The binder covered a mixed surface on a DUF4783 domain-containing protein from Rhodanobacteraceae: a hydrophobic stretch near the N-terminus, a helix bearing both nonpolar and basic side chains, and neighbouring loops containing serine, isoleucine and arginine. All structures and binding effects described here came from computation rather than measurement.

The target sequence was: MHRMIAITMLFALLALPAFAQQDAEQQKIAYLIDSVATLQGATFIRNGTEYDAKHAADHMRLKLRFAGSRVKTAEDFITYCGTGSSISGIKYTIRFRDGRVVDSATFLLGKLAEYEIGHEDHALIPPVH

The starting design, a 63-residue minibinder with two helices joined by a loop, was: QSIMKEKAREFVKKNEKAFREYLKENGFNPDIPFEDLIEVAYDAIMLLEEEEEEEEEEEEEEE

Modelled complex:
């Protein structure tokens, strides 16, 4: 019986290669993380603590690193890395410069839709979404 | 489920320095809050548990 999980196996998951058929999804995920990292004037709220865009993006990269095979698509990334704390269940939120507060998942889904429209056609360049 | 959260907390308590060094070596911020360490450890433990269950199902099917 191999019921116990060795700590060394935990770190070995970080060495698993991405599947080649997921290159398009990894580009979407990189776009989502960059959208967080470059968001101006926003405050990211996680477990009641406020973070700037850089720290929020770093946190999402960290969650992605430990998500393993759970994340195959950009939608999986939003679910497992961008929605909320797996321990507390508290959703991540973003407070924009104008004071609006939105779920992080809602923001990311919007950015994913923007990416898919722009890269699906490639020639269309909508400056406003 | 609460057992896995407690395993994650215990893992981080025992291995905090090594875990933070691992993060630093892999390009992450090693100074993240203790609760963030617990969360990622929990996520990893749950993933490994899921993969172990898949192996056990395959072995049982051989019998």
């Amino acid at each position: 019986m191999h019921r116990m999980i060795a700590i060394t196996m935990l770190f070995a998951l970080l060495a698993l290669p991405a599947f080649a058929q997921q290159d398009a999804e990894q580009q979407k995920i990189a776009y989502l993380i960059d959208s967080v990292a470059t968001l101006q004037g926003a405050t990211f709220i996680r477990n009641g603590t406020e973070y700037d865009a850089k720290h929020a993006a770093d946190h999402m990269r960290l969650k992605l690193r430990f998500a393993g095979s759970r994340v195959k698509t950009a939608e999986d990334f939003i679910t497992y890395c961008g929605t909320g704390s797996s321990i507390s269940g508290i959703k991540y939120t973003i407070r924009f410069r104008d004071g609006r507060v939105v779920d992080s998942a809602t923001f990311l889904l919007g950015k994913l839709a923007e990416y898919e429209i722009g890269h699906e056609d490639h020639a269309l360049i909508p400056p406003v979404h | 489920q609460s057992i896995m959260k407690e395993k994650a907390r215990e893992f981080v308590k025992k291995n905090e320095k090594a875990f933070r060094e691992y993060l630093k070596e892999n390009g992450f911020n090693p100074d993240i809050p203790f609760e963030d360490l617990i969360e990622v450890a929990y996520d990893a433990i749950m993933l490994l548990e899921e993969e172990e269950e898949e192996e056990e199902e395959e072995e049982e099917e051989e019998e």

Each trial began from the best design so far. Throughout, mutated residues belong to the binder, and the residues they touch belong to the target.

The first trial, Y42→F, removed the hydroxyl from a second-helix tyrosine that rested against target S86 and I87. Predicted binding was essentially unchanged, and the starting design was retained. Phenylalanine touched the same residues, suggesting that the ring sufficed for this contact.

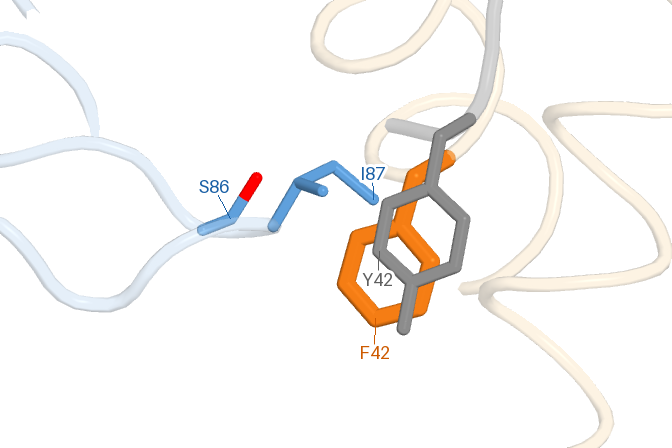
Y42→F beside target S86 and I87, with the old side chain gray, the new one orange and target residues blue. In every panel, a dashed line is a polar contact in that particular model; the description keeps to bonds found in a majority of the models.

Y22→R replaced a first-helix tyrosine that lay against target F66. The mutation was predicted to improve binding and was carried forward. Arginine met target F11 instead, while binder D36 gained contact with target H59. Its long, flexible side chain may have been better suited to reaching the hydrophobic N-terminal stretch.

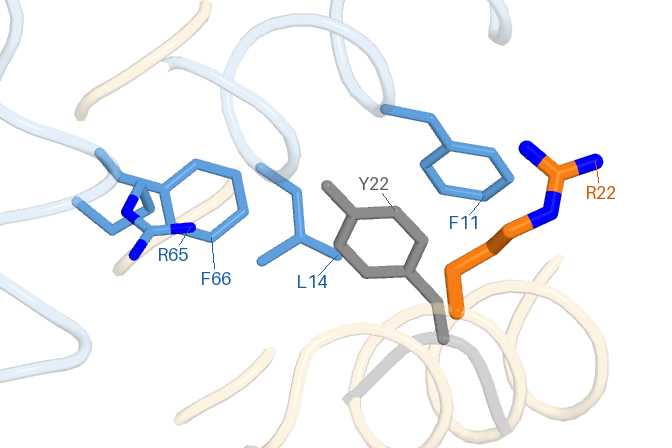
Y22→R with target F11, L14, R65 and F66.

In P33→H + M46→Q + E56→D, the loop proline had grazed target Y51, the M46 backbone had hydrogen-bonded to target R70, and E56 had no stable partner. Predicted binding was greatly reduced, and the set was discarded. The variant could not be placed reliably, so contacts offered no explanation, although losing proline might have loosened the loop.

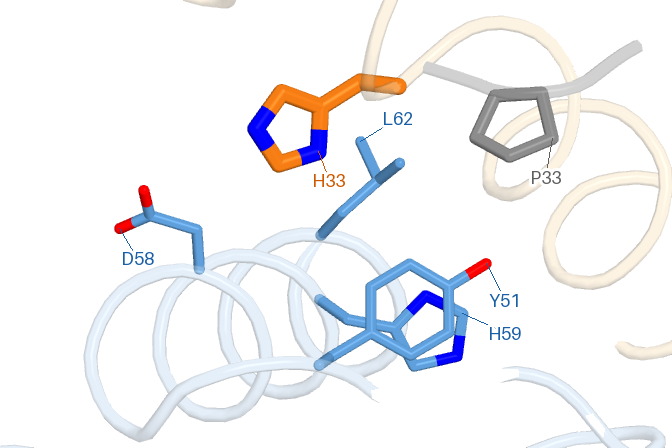
P33→H overlaid on the earlier pose, near target Y51, D58, H59 and L62.

Next came K5→R + E39→D + E52→D. K5 had touched target I87 and hydrogen-bonded to its backbone, and E52 had brushed M1 and H2. E39 had formed a salt bridge with target K63 and hydrogen bonds with S85, S86 and Y92. The combination was computed to be highly unfavorable and was dropped. No dependable binding geometry emerged. All charges were preserved, which suggested a problem of side-chain length or shape, but no single mutation could be blamed.

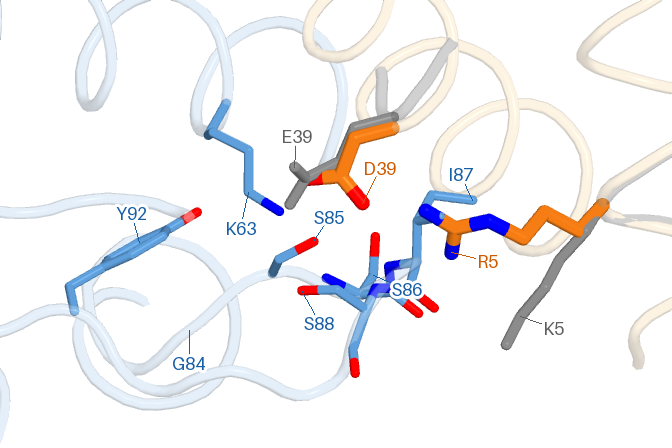
E39→D and K5→R overlaid on the earlier pose, with target K63, S85, S86, I87 and Y92.

V40→L enlarged a second-helix side chain seated against target L62 and F66. Predicted binding was improved, and the leucine was kept. It held both contacts and also reached target K63, although binder D36 lost contact with H59. The extra carbon probably filled the space against this target helix more completely, including the nonpolar stem of the lysine.

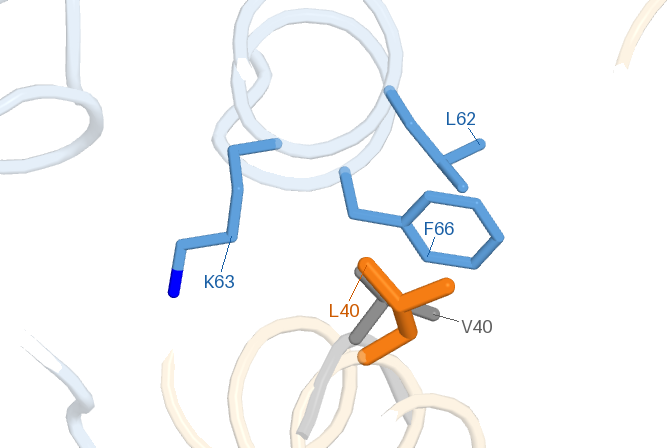
V40→L against target L62, K63 and F66.

I32→F + E39→K + Y42→F altered a loop residue that skimmed target L62, the glutamate paired with K63, and the tyrosine against S86 and I87. Together they were predicted to impair binding severely and were rejected. The complex had no trustworthy arrangement. Since Y42→F alone had been neutral, a positive charge facing target K63 was a plausible cause, though the bulkier residue 32 could have contributed.

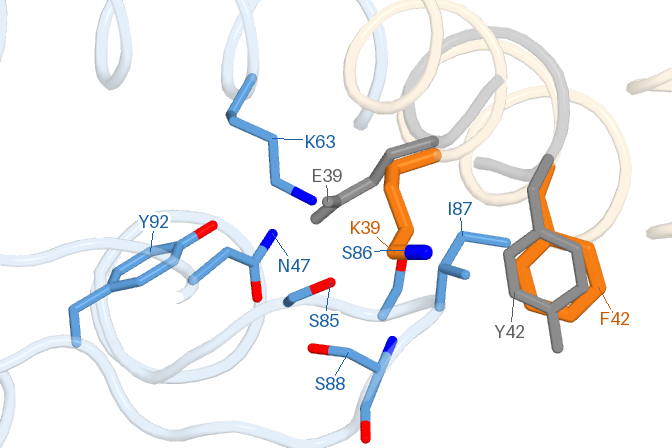
E39→K and Y42→F overlaid on the earlier pose, with target K63, S85, S86 and I87.

L47→H put a polar ring in place of a second-helix leucine that leaned on target R70. Predicted binding was reduced, so leucine stayed. Histidine touched target A67, G68 and S69 and hydrogen-bonded to S69, while binder F28 lost contact with R61. The new bonds may not have repaid the cost of removing water from the ring and leaving R70.

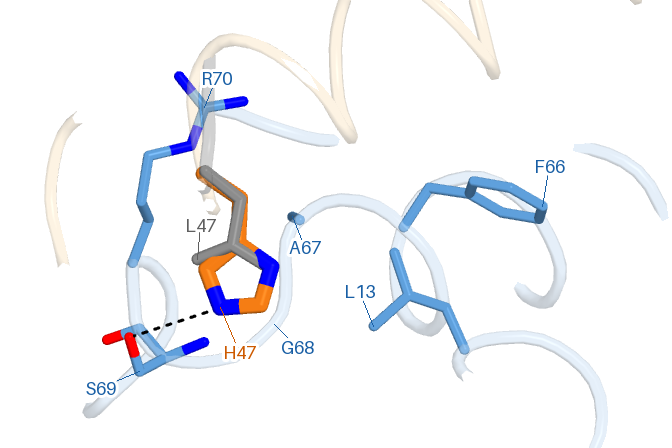
L47→H near target A67, G68, S69 and R70.

In the binder's loop, F28→M replaced a ring that lay across target R61, L62 and R65. The change was computed to be unfavorable and was not kept. Methionine retained only L62, suggesting that a narrow chain covered this helix face less well than a broad ring.

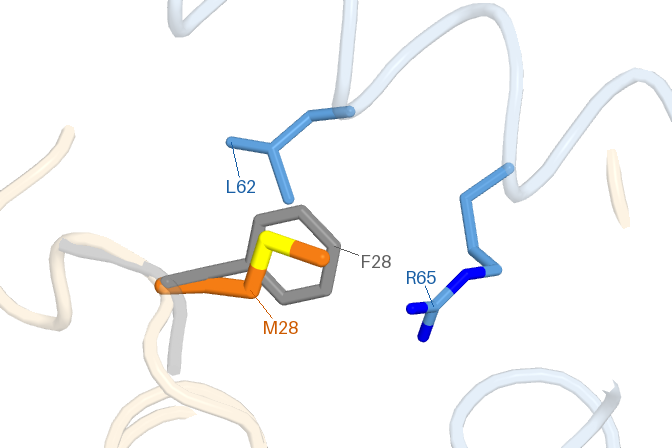
F28→M beside target L62 and R65.

L23→F + F28→I + I38→V changed that same ring, along with a first-helix leucine against target L62 and a second-helix isoleucine that just reached I87. Predicted binding was sharply reduced, and none was adopted. F23 met target L14, I28 touched only L62, and V38 settled against I87. Lost coverage of R61 and R65 echoed the preceding trial, although the individual effects could not be separated.

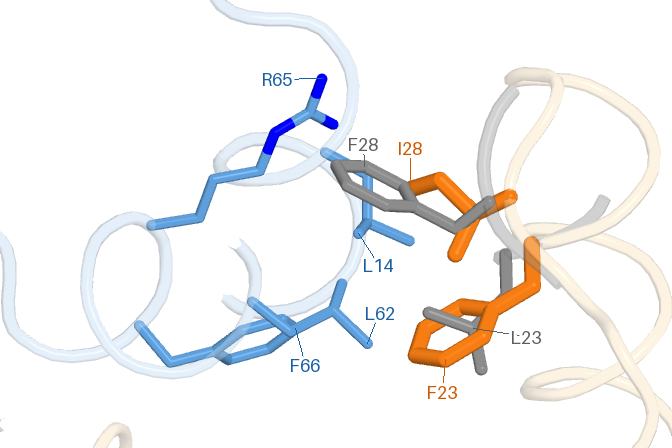
F28→I and L23→F with target L14, L62, R65 and F66.

E39→R + D43→E changed two second-helix acids, each of which had formed a salt bridge with target K63 and a hydrogen bond with S86. The pair was computed to be strongly unfavorable and was set aside. Its position on the target was uncertain. Charge reversal beside K63 was again a likely factor, and lengthening residue 43 might also have displaced its carboxylate.

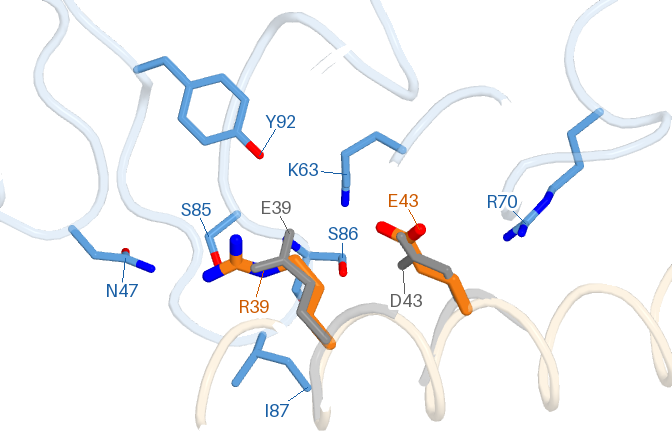
E39→R and D43→E overlaid on the earlier pose, with target K63, R70, S85 and S86.

K5→G + F19→A cut back two first-helix side chains that had touched target I87 and F66, respectively. This was predicted to impair binding, and both original residues remained. Neither replacement held a lasting contact, and binder E39 shifted its packing from target I87 to S86. Lost surface coverage could account for the result, as could glycine's tendency to weaken helices.

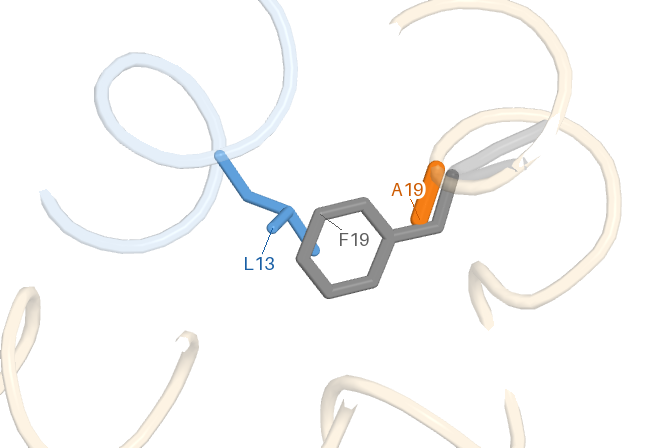
F19→A with target L13.

I38→V + E39→D + L47→A shortened three second-helix residues: the isoleucine at the edge of target I87, the glutamate paired with K63, and the leucine against R70. Predicted binding was improved, and all three entered the best design so far. V38 rested on I87, and A47 still touched R70. D39 kept the salt bridge and the hydrogen bonds to S85 and S86, adding one to the I87 backbone. Elsewhere, binder D36 packed against target R46 and H59, and the backbones of binder A44 and target F66 formed a hydrogen bond. The smaller side chains may jointly have let the helix sit closer. Aspartate at 39 had also appeared in a highly unfavorable set, so the accompanying residues evidently mattered.

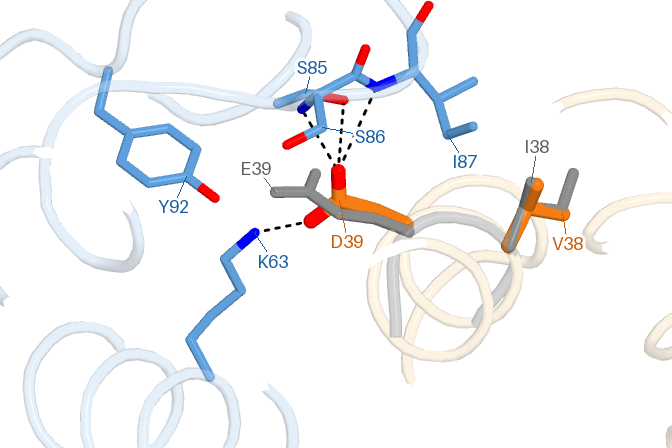
E39→D and I38→V with target K63, S85, S86, I87 and Y92.

L40→M + M46→S exchanged the leucine against target L62, K63 and F66 and a methionine that now only grazed R70. The pair was computed to be unfavorable and was discarded. M40 kept those partners and added H59, and S46 still grazed R70, but binder L48 lost target M9. Branched leucine may have fitted better, or serine may have destabilized the helix.

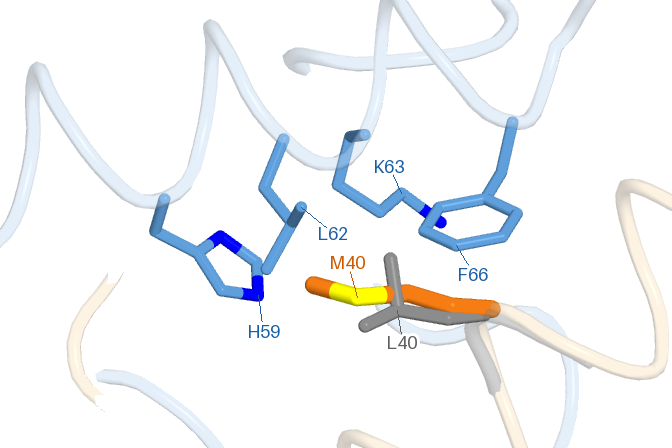
L40→M among target H59, L62, K63 and F66.

In the first helix, K7→M + N26→L replaced a lysine with no regular partner and an asparagine lying against target L14. Predicted binding was about the same, and neither was retained. M7 found no partner, and L26 merely brushed target R65. Binder L23 gained target F66, perhaps offsetting the binder's lost contacts with target F11 and L14.

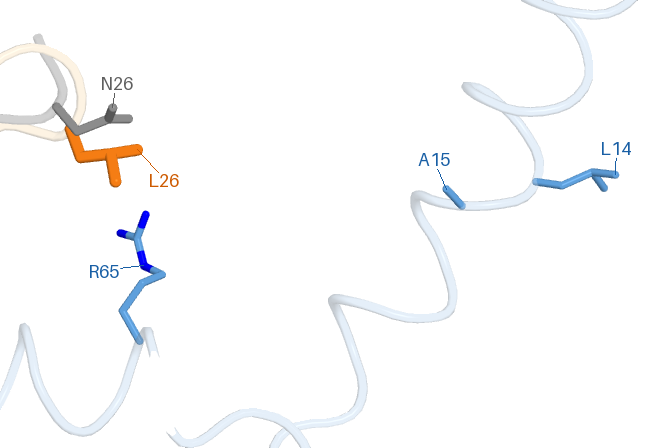
N26→L near target L14, A15 and R65.

R22→K + A44→M changed the arginine on target F11 and a second-helix alanine that touched L10 and shared a backbone hydrogen bond with F66. The trial left predicted binding effectively unchanged and was not carried forward. K22 had no persistent contact, M44 lay against F66, and contacts with target L10 and L14 were lost elsewhere. Gains and losses may have cancelled.

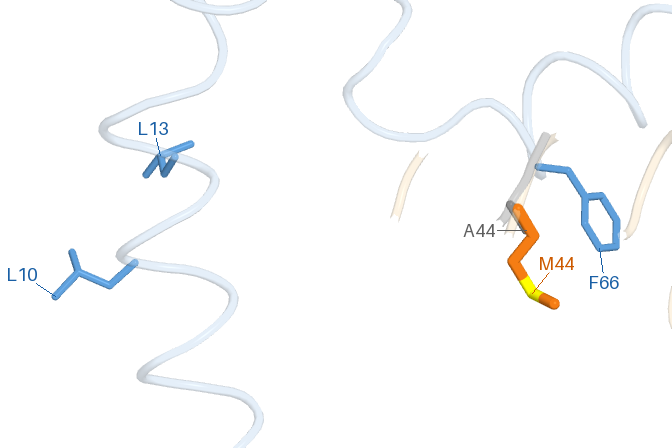
A44→M with target L10, L13 and F66.

A44→R placed a long, charged side chain at the same site beside target L10 and F66. It was computed to be roughly neutral, so alanine remained. Arginine contacted target A12, L13 and F66, but the binder shifted, giving up contacts with target I7 and F11. The new packing appeared to replace old packing without adding to it.

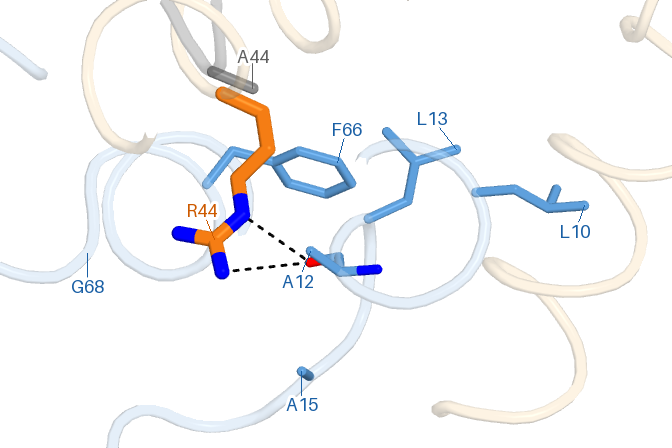
A44→R with target L10, A12, L13 and F66.

A41→I + A44→R paired that mutation with a larger residue at 41, where alanine had only just reached target L10. The combination was predicted to improve binding, and both mutations were adopted. I41 packed against L10, R44 against target I5 and F66, and binder D36 gained a hydrogen bond to target N47, though contacts with target F11 and R61 were lost. Because A44→R alone had been neutral, the gain pointed to isoleucine, alone or in concert with arginine. It probably supplied the hydrophobic contact with L10 that residue 44 had given up.

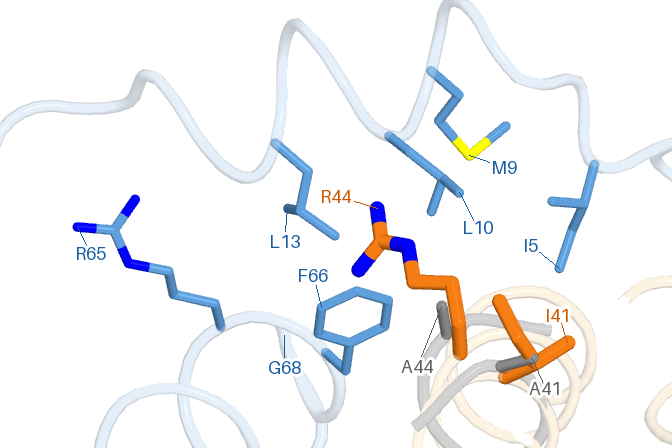
A44→R and A41→I with target I5, M9, L10, L13 and F66.

I41→T + E51→P + E52→D altered that isoleucine and two glutamates farther along the helix. E51 had formed a salt bridge with target R3 and a hydrogen bond with S69, while E52 had bonded to the backbone of M1 and H2. Predicted binding was reduced, and the set was rejected. T41 scarcely reached L10, P51 and D52 had no stable partners, and binder E50 lost its salt bridge with target R70. Poorer packing, lost polar bonds and helix distortion by proline could each have contributed.

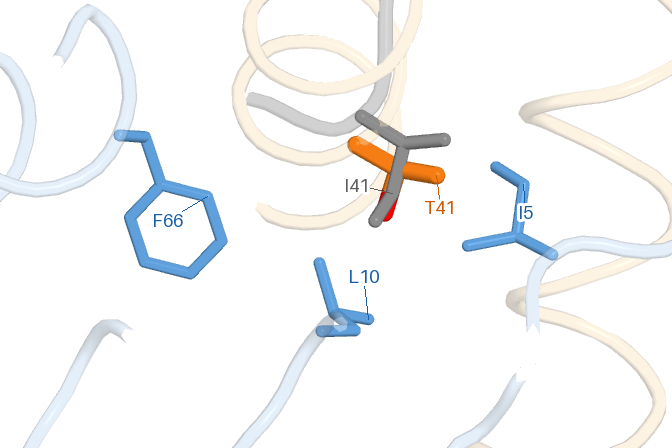
I41→T beside target I5, L10 and F66.

N15→Y + L23→V changed two first-helix residues, an asparagine that skimmed target I7 and a leucine spanning L14 and L62. These mutations were predicted to impair binding greatly and were dropped. Y15 met target L10, V23 touched L62 and F66 but not L14, and binder F19 moved from target F66 to L13. Rearranged hydrophobic packing may have been responsible, but the contacts did not explain the size of the loss.

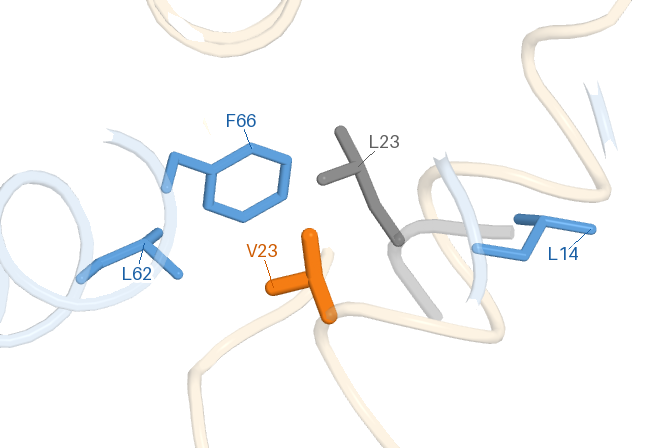
L23→V with target L14, L62 and F66.

The best design overall carried Y22→R + I38→V + E39→D + V40→L + A41→I + A44→R + L47→A. Its predicted binding was greatly improved over the start, and its interface was modelled with confidence.

Its sequence was: QSIMKEKAREFVKKNEKAFRERLKENGFNPDIPFEDLVDLIYDRIMALEEEEEEEEEEEEEEE

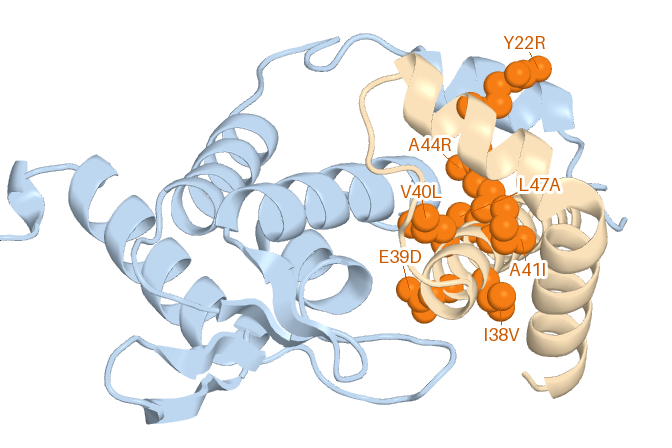
The final complex, with the target pale blue, the binder pale orange and side chains that differ from the start as orange spheres.

Taken together, the predictions favored hydrophobic coverage of target L10, L14, L62 and F66. On the binder this meant leucine at 40, isoleucine at 41 (tested alongside R44) and phenylalanine at 28, supported by F19 and L23, with arginine at 22 reaching target F11. Beside this patch they favored acids facing basic target residues: D39 and D43 at K63, D36 at R46, E50 at R70 and E51 at R3. The compact residues V38, D39 and A47 were favorable as a group, and position 42 accepted either tyrosine or phenylalanine. The predictions argued against losing the ring at 28 or placing histidine at 47. Less directly, from combined mutations, they argued against a positive charge at 39, stripping the side chains at 5 and 19, replacing L23, or introducing proline into the second helix.